The target was a barstar (barnase inhibitor) domain-containing protein from Cytophagales.

Target sequence: MAANFILSTSEAALADRFPDHFVAHIDGSKARTLKQFYAEIADVLEFPAFGNNLDALNDALNDLQWLEDEKIVLYFTNTDQLVSQERDPKKMASILAILEATVEDWKWMADDEEDLADHKEFSVVFEKSPRIESLLAEEGIAFELVG

Starting minibinder: SNYIKETIEYYYNKFNGIYILVMIKKLVKEVRKGAPKKVEKIAEKMAERMGMSEEEIEEVVKMVKENPDEVEETVKEMMQ

Here is the predicted structure of the unmutated complex.
Amino acid sequence: MAANFILSTSEAALADRFPDHFVAHIDGSKARTLKQFYAEIADVLEFPAFGNNLDALNDALNDLQWLEDEKIVLYFTNTDQLVSQERDPKKMASILAILEATVEDWKWMADDEEDLADHKEFSVVFEKSPRIESLLAEEGIAFELVG
Amino acid sequence: SNYIKETIEYYYNKFNGIYILVMIKKLVKEVRKGAPKKVEKIAEKMAERMGMSEEEIEEVVKMVKENPDEVEETVKEMMQ
């Protein structure tokens, strides 16, 4: 398993890939700034208390125990607009790094963790766009194309 | 305290920012639990994913073991 992210061109192919998963959908047109992104992700993943910073985001994504679902997909659409109104490129880069590290950690938990009851299957899918492809390339982040 | 902040900032700038901070936070958690095998597992991830040398990893692990509270405070501040 080389890639931690999925880029999707087909909702039907994506639905076939994730038939029983809880899908947390973030519309990038509603998450154009970091502040909006924090509000959207906290809402769709039901964060119980959220401090609206990168540390809090990392802690919440690596917890997820308030969600009953074991299988979770974080799905981004309109990715040409996702965090596109932040002038500092480090803000989006930090979000991508945290998301990728989160996916990797959940994968590694199954190999070496004694408390498998707390395990989540956590996937990150972006609707394919020139912006998201360029950002992933700039950060050296691999992806699998679905669709 | 200057040593800890300067060391974390050095690795943050060398190894692509937030990911190293995430790994250091995980080290703090496992050091506090007294879980040496999980500390080794995190060290392996740092070598594999970031290309950190054994010497660099030993420095970070030692820093975390000797000063877990100050390391955590520094990482949390940098991740604001």
């Amino acid at each position: 398993m080389a890639a931690n992210f999925i880029l999707s061109t087909s909702e039907a192919a994506l639905a076939d890939r994730f038939p029983d998963h809880f899908v947390a959908h973030i519309d990038g047109s509603k998450a154009r700034t970091l502040k909006q992104f924090y509000a959207e992700i906290a809402d769709v993943l039901e964060f119980p208390a959220f401090g609206n910073n990168l540390d809090a985001l990392n802690d919440a994504l690596n917890d997820l125990q308030w969600l009953e679902d074991e299988k979770i997909v974080l799905y981004f659409t309109n990715t040409d607009q996702l965090v596109s109104q932040e002038r500092d490129p480090k803000k989006m880069a930090s979000i991508l790094a945290i998301l990728e590290a989160t996916v990797e950690d959940w994968k590694w938990m199954a190999d070496d963790e004694e408390d498998l009851a707390d395990h989540k299957e956590f996937s990150v899918v972006f609707e394919k766009s020139p912006r998201i492809e360029s950002l992933l390339a700039e950060e050296g982040i691999a992806f699998e194309l679905v669709g | 305290s200057n040593y800890i902040k300067e060391t974390i900032e050095y690795y943050y700038n060398k190894f692509n920012g937030i990911y190293i901070l995430v790994m250091i936070k995980k080290l703090v958690k496992e050091v506090r639990k007294g879980a040496p095998k999980k500390v080794e597992k995190i060290a392996e991830k740092m070598a594999e994913r970031m290309g950190m040398s054994e010497e660099e990893i030993e420095e970070v692990v030692k820093m975390v073991k000797e000063n877990p509270d100050e390391v955590e405070e520094t990482v949390k501040e940098m991740m604001q």

All structures and effects on binding were computed, and none was tested experimentally.

## Variant 1

The binder substitutions N16G/V22R/I42Q were expected to hurt binding severely relative to the starting design, the initial baseline. No reliable complex was obtained. V22, on helix 2, had packed against target N58, where a long, charged arginine may not have fitted. N16 had only grazed the target, and I42 had made no stable contact.

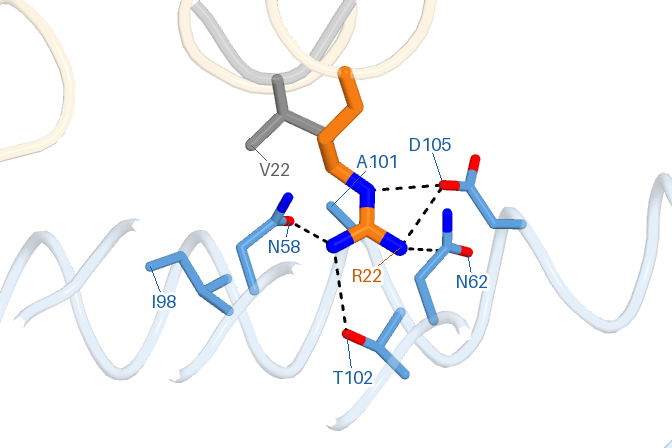
V22R near target N58, I98 and A101, with the old side chain in gray, the new one in orange and target residues in blue. Only one of the repeated predictions is pictured each time, with dashes for its possible hydrogen bonds; only those that persist from model to model count as bonds in the text.

## Variant 2

I18L/K76N/Q80N was also expected to hurt greatly, and the binder could not be placed with confidence. I18 had rested against target L54, S94 and I98, and K76 against target D55, while Q80 was peripheral. Altered branching at 18 or shortening at 76 could have disturbed this packing.

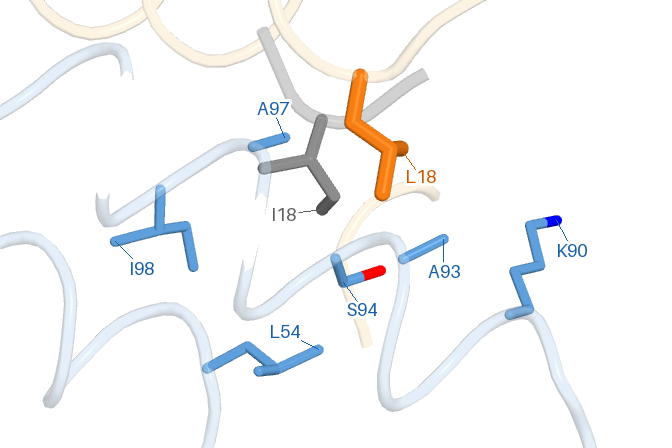
I18L beside target L54, S94, A97 and I98.

## Variant 3

With N13E/I20F/K38E, predicted binding was essentially unchanged, and the baseline was kept. Positions 13 and 20 had no consistent target contact before or after. K38 had only brushed target D112, and the like charge that E38 placed nearby was apparently tolerated in this setting.

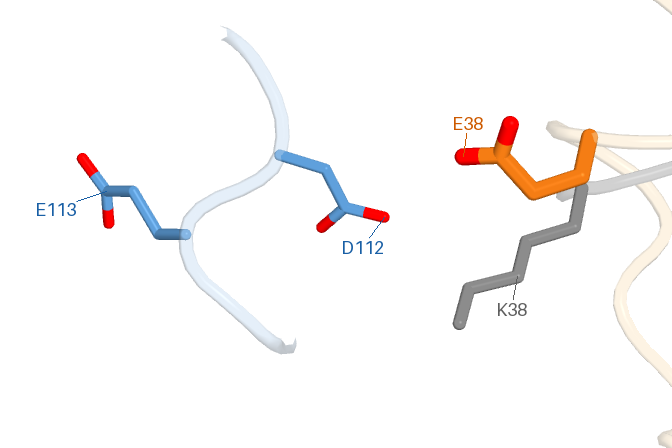
K38E beside target D112 and E113.

## Variant 4

K25N/K45L/Q80I was expected to hurt substantially. K25 had formed salt bridges with target D55 and D59, which the shorter, neutral asparagine could not replace, a plausible source of the loss. Position 45 exchanged packing on target W108 for E104, and position 80 stayed marginal.

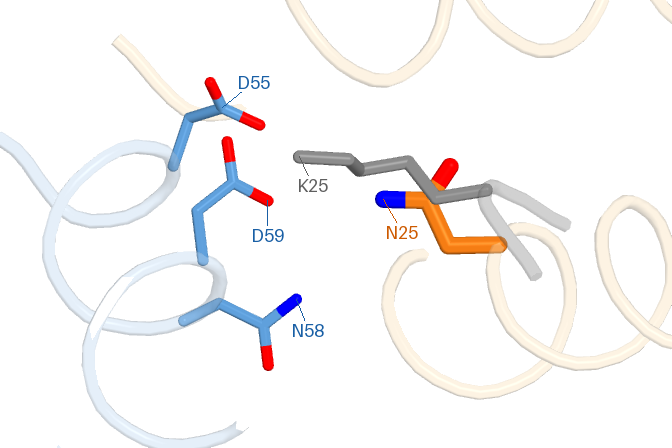
K25N beside target D55, N58 and D59.

## Variant 5

A large loss of binding was expected from I18L/K25S/E48H. The binder shifted, with L18 meeting target A93 instead of L54, S94 and I98. S25 lacked the lysine's salt bridges, and H48 only skimmed target M1. Binder M79 also lost its backbone hydrogen bonds to target L54 and D55, and new contacts from binder V22 and K26 apparently did not compensate.

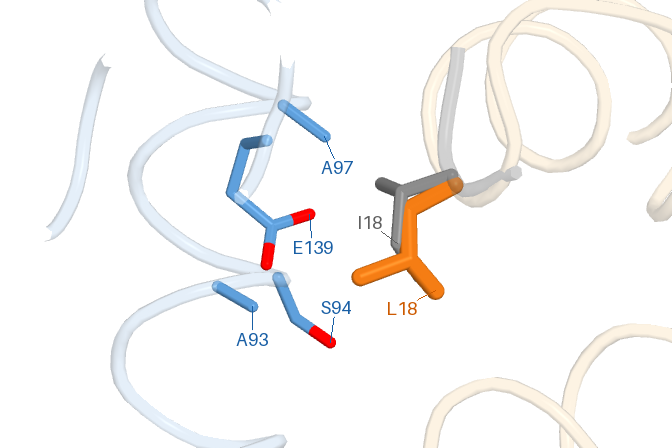
I18L near target A93, S94 and A97, with the old binder superimposed on the new pose.

## Variant 6

I18V/K41E/E48N was expected to help and became the baseline. The smaller V18, still β-branched, kept its packing on target S94 and I98 but gave up L54. On helix 3, E41 gained packing against target W108, while position 48 remained without a stable contact. Either contact change might have contributed, but no substitution was tested alone.

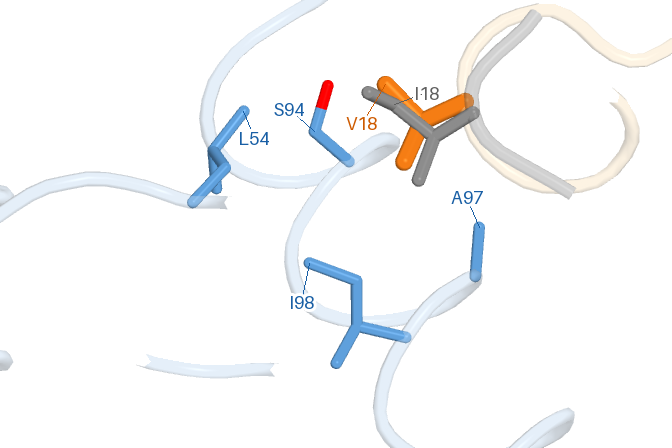
I18V beside target L54, S94, A97 and I98.

## Variant 7

Against the new baseline, V18I/V22A/E41K was expected to hurt. I18 reached target L54 and A97 as well as S94 and I98, and K41 maintained packing on target W108. Alanine at 22, however, lost the valine's packing on target N58, suggesting that it was too small for this site.

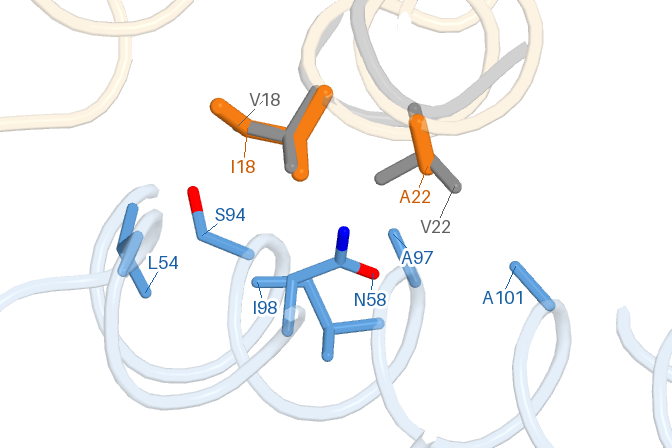
V18I/V22A among target L54, N58, S94, I98 and A101.

## Variant 8

K25Y/E41D/K76R was expected to hurt markedly. Y25 lost the salt bridges to target D55 and D59, and the shorter D41 no longer held contact with target W108. R76 paired with both aspartates, but supplying the charge from helix 5 seemingly could not offset these losses.

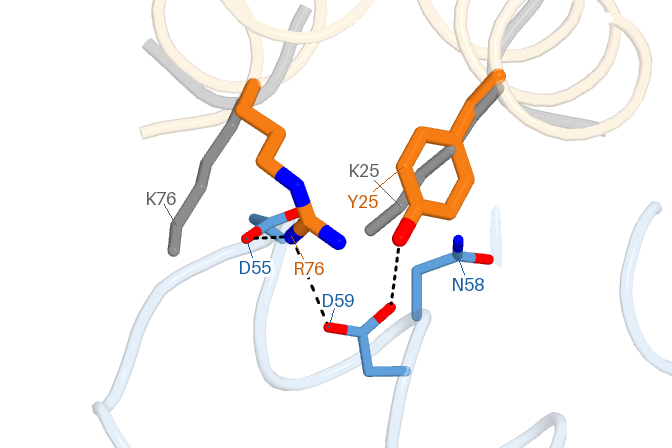
K25Y/K76R beside target D55, N58 and D59.

## Variant 9

Together, Y19I/K38R/K45N were expected to hurt. Position 19 lost its aromatic ring and packed on target A97 instead of A101. In this baseline, K38 lay against target W108 and paired with D112; R38 added a salt bridge to target D115 but left the tryptophan, which N45 now contacted. The extra charge pairing may have been worth less than the original packing.

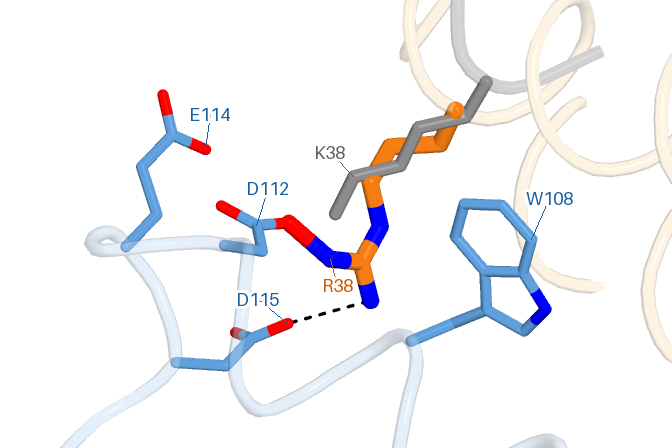
K38R beside target W108, D112 and D115.

## Variant 10

F15H/R49H/K76D was expected to hurt severely. H49 packed on target M1 in place of the arginine's salt bridge to target E100, and D76 brought a negative charge close to target D55. Both changes probably worsened the match to this acidic surface. Position 15 had no persistent contact in either form.

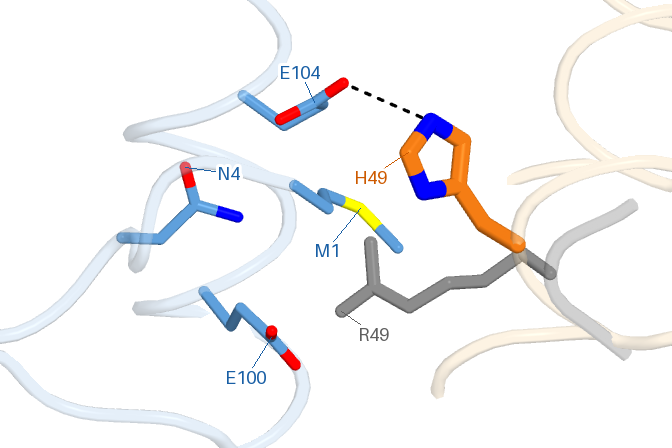
R49H near target M1, E100 and E104.

## Variant 11

For E41L/R49H/K76N, the expected harm was again large. L41 and N76 preserved packing on target W108 and D55, respectively, whereas the short, mostly neutral H49 scarcely reached target E100. The loss of this salt bridge here and in variant 10 pointed to a role for R49, although both variants also removed the positive charge at 76.

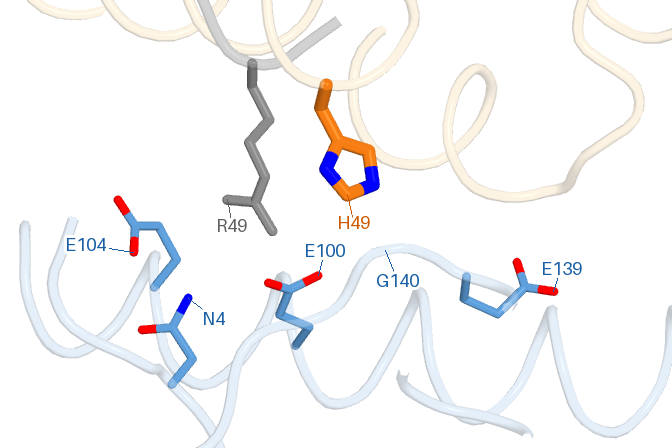
R49H near target E100, E104 and E139.

## Variant 12

V18I/V22A/K38E was expected to hurt. As in variant 7, I18 packed more broadly while A22 largely withdrew from target N58. E38 gave up the contacts with target W108 and the D112 salt bridge, sitting instead near the like charges of target D112 and E114. This charge reversal had been tolerated in variant 3, when K38 was hardly engaged, so its share of the loss was uncertain.

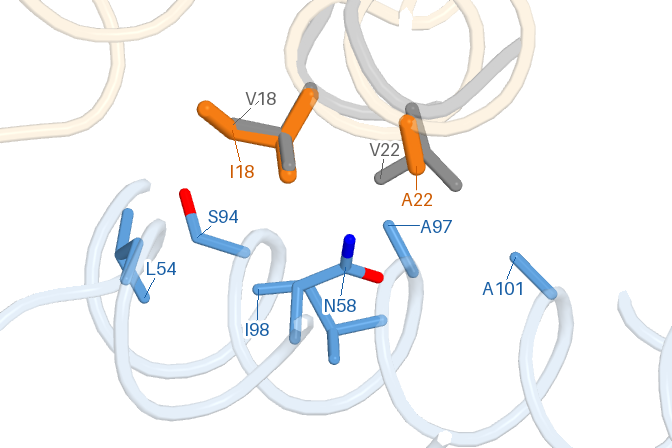
V18I/V22A beside target L54, N58, A97, I98 and A101.

## Variant 13

V22I/K45E/M79Q was expected to hurt greatly, and no dependable pose emerged to show why. M79 had packed on target L54 and D55 and hydrogen-bonded to their backbone through its own. A polar glutamine may have supported this arrangement poorly, though added bulk at 22 or an acid at 45, near target E104, could also have mattered.

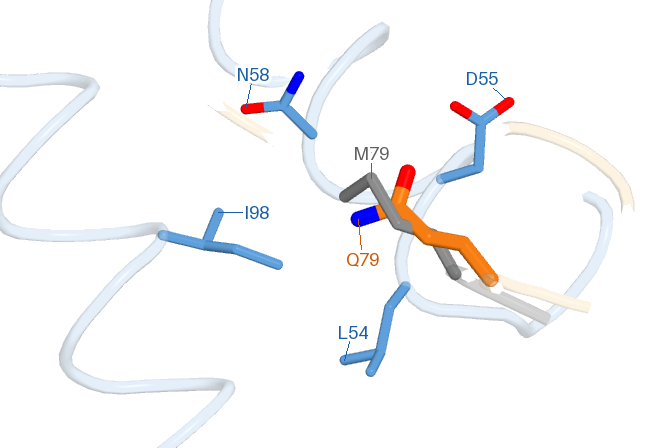
M79Q beside target L54, D55, N58 and I98.

## Variant 14

Binding was expected to suffer heavily with V22N/K33L/M79F. F79 extended its packing to target N58 and I98, but its backbone hydrogen bonds disappeared and the binder moved, separating V18 from target S94 and Y19 from target A101. N22 hydrogen-bonded to target N58, and position 33 stayed unengaged. The rigid ring may have kept the two backbones from pairing.

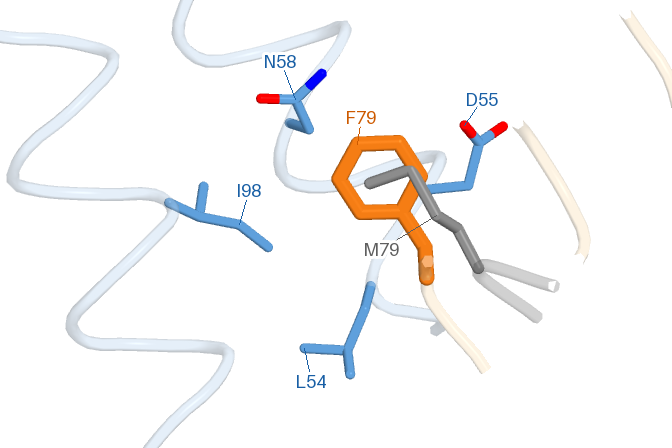
M79F beside target L54, D55, N58 and I98.

## Variant 15

K26R/K45Y/M79H was expected to hurt substantially. R26 traded the salt bridge with target D105 for a hydrogen bond to the backbone of target A101, and Y45 packed on target E104. H79 retained only glancing contact with target L54 and D55. The binder shifted and V18 left target I98, consistent with an anchoring role for M79.

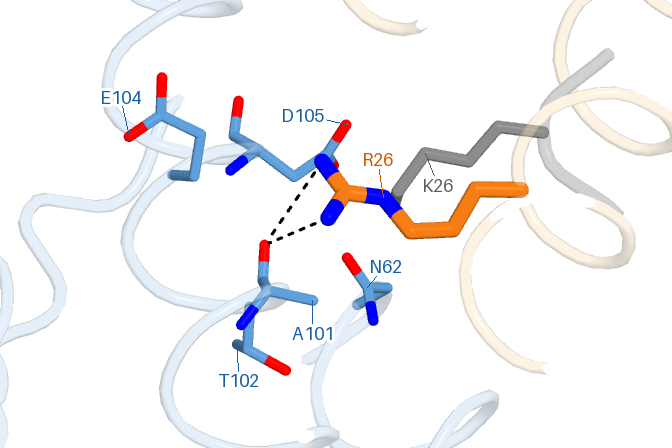
K26R near target A101, E104 and D105.

## Variant 16

V18H/K38N/M79Y was expected to hurt severely, and its placement on the target was unresolved. All three replaced residues had made contacts: V18 with target S94 and I98, K38 with target W108 and D112, and M79 with target L54 and D55. Larger, more polar rings at 18 and 79 were a possible cause.

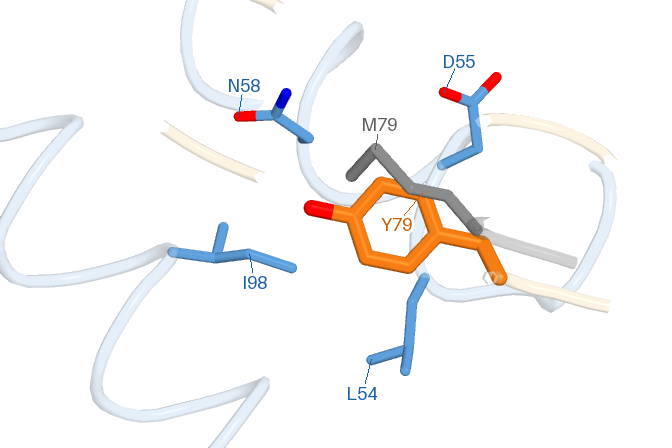
M79Y beside target L54, D55, N58 and I98.

## Variant 17

K26L/I42L/K45H was expected to help and was carried forward. L26 kept the packing on target D105 without the salt bridge. L42 newly reached target W108, and H45, replacing a loosely engaged lysine, packed on the same ring and hydrogen-bonded to target E104. Binder Y19 also gained a hydrogen bond to target E104, while V22 and M23 settled against target A101. Closer packing along both helices plausibly outweighed the lost charge pair, though individual contributions were not separable.

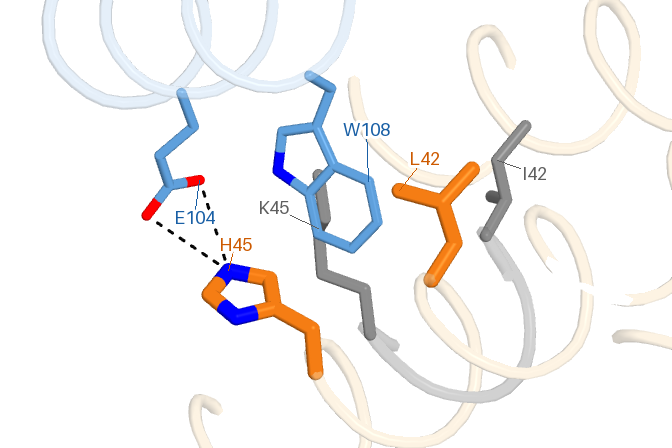
I42L/K45H beside target E104 and W108.

## Final design and target preferences

Variant 17 was the best design overall. It carried I18V/K26L/K41E/I42L/K45H/E48N, had a confidently modeled interface and was predicted to bind far better than the starting design.

Final sequence: SNYIKETIEYYYNKFNGVYILVMIKLLVKEVRKGAPKKVEELAEHMANRMGMSEEEIEEVVKMVKENPDEVEETVKEMMQ

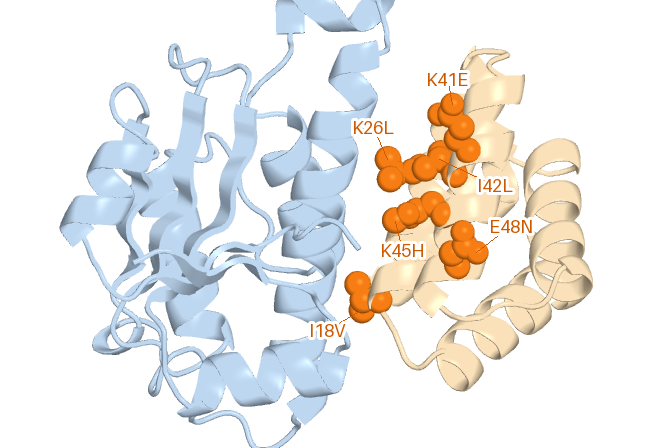
The final complex, with the target in pale blue, the binder in pale orange and side chains that differ from the start as orange spheres.

The predictions favored a binder that combined compact nonpolar packing with positive charges facing the target's acidic residues. On helix 2, this meant valine at 18 against target S94, A97 and I98, valine at 22 against target N58 and A101, methionine at 23 on target A101 and leucine at 26 on target D105. Tyrosine at 19 supplied both packing and a hydrogen bond to target E104. On helix 3, K38, L42 and H45 gathered around target W108, with the histidine also hydrogen-bonding to target E104.

Long basic side chains were favored at binder position 25, facing target D55 and D59, and at 49, facing target E100. Binder K76 lay against target D55, and K33 paired with target D112 and D115 in the final model. At 79, a flexible methionine was preferred, accompanying the backbone pairing with target L54 and D55.

Because substitutions always came in groups, the changes to avoid were inferred. The predictions disfavored variants with polar or aromatic replacements for M79, loss of positive charge at 25, 49 or 76, leucine or histidine at 18, or any of the tested alternatives to valine at 22.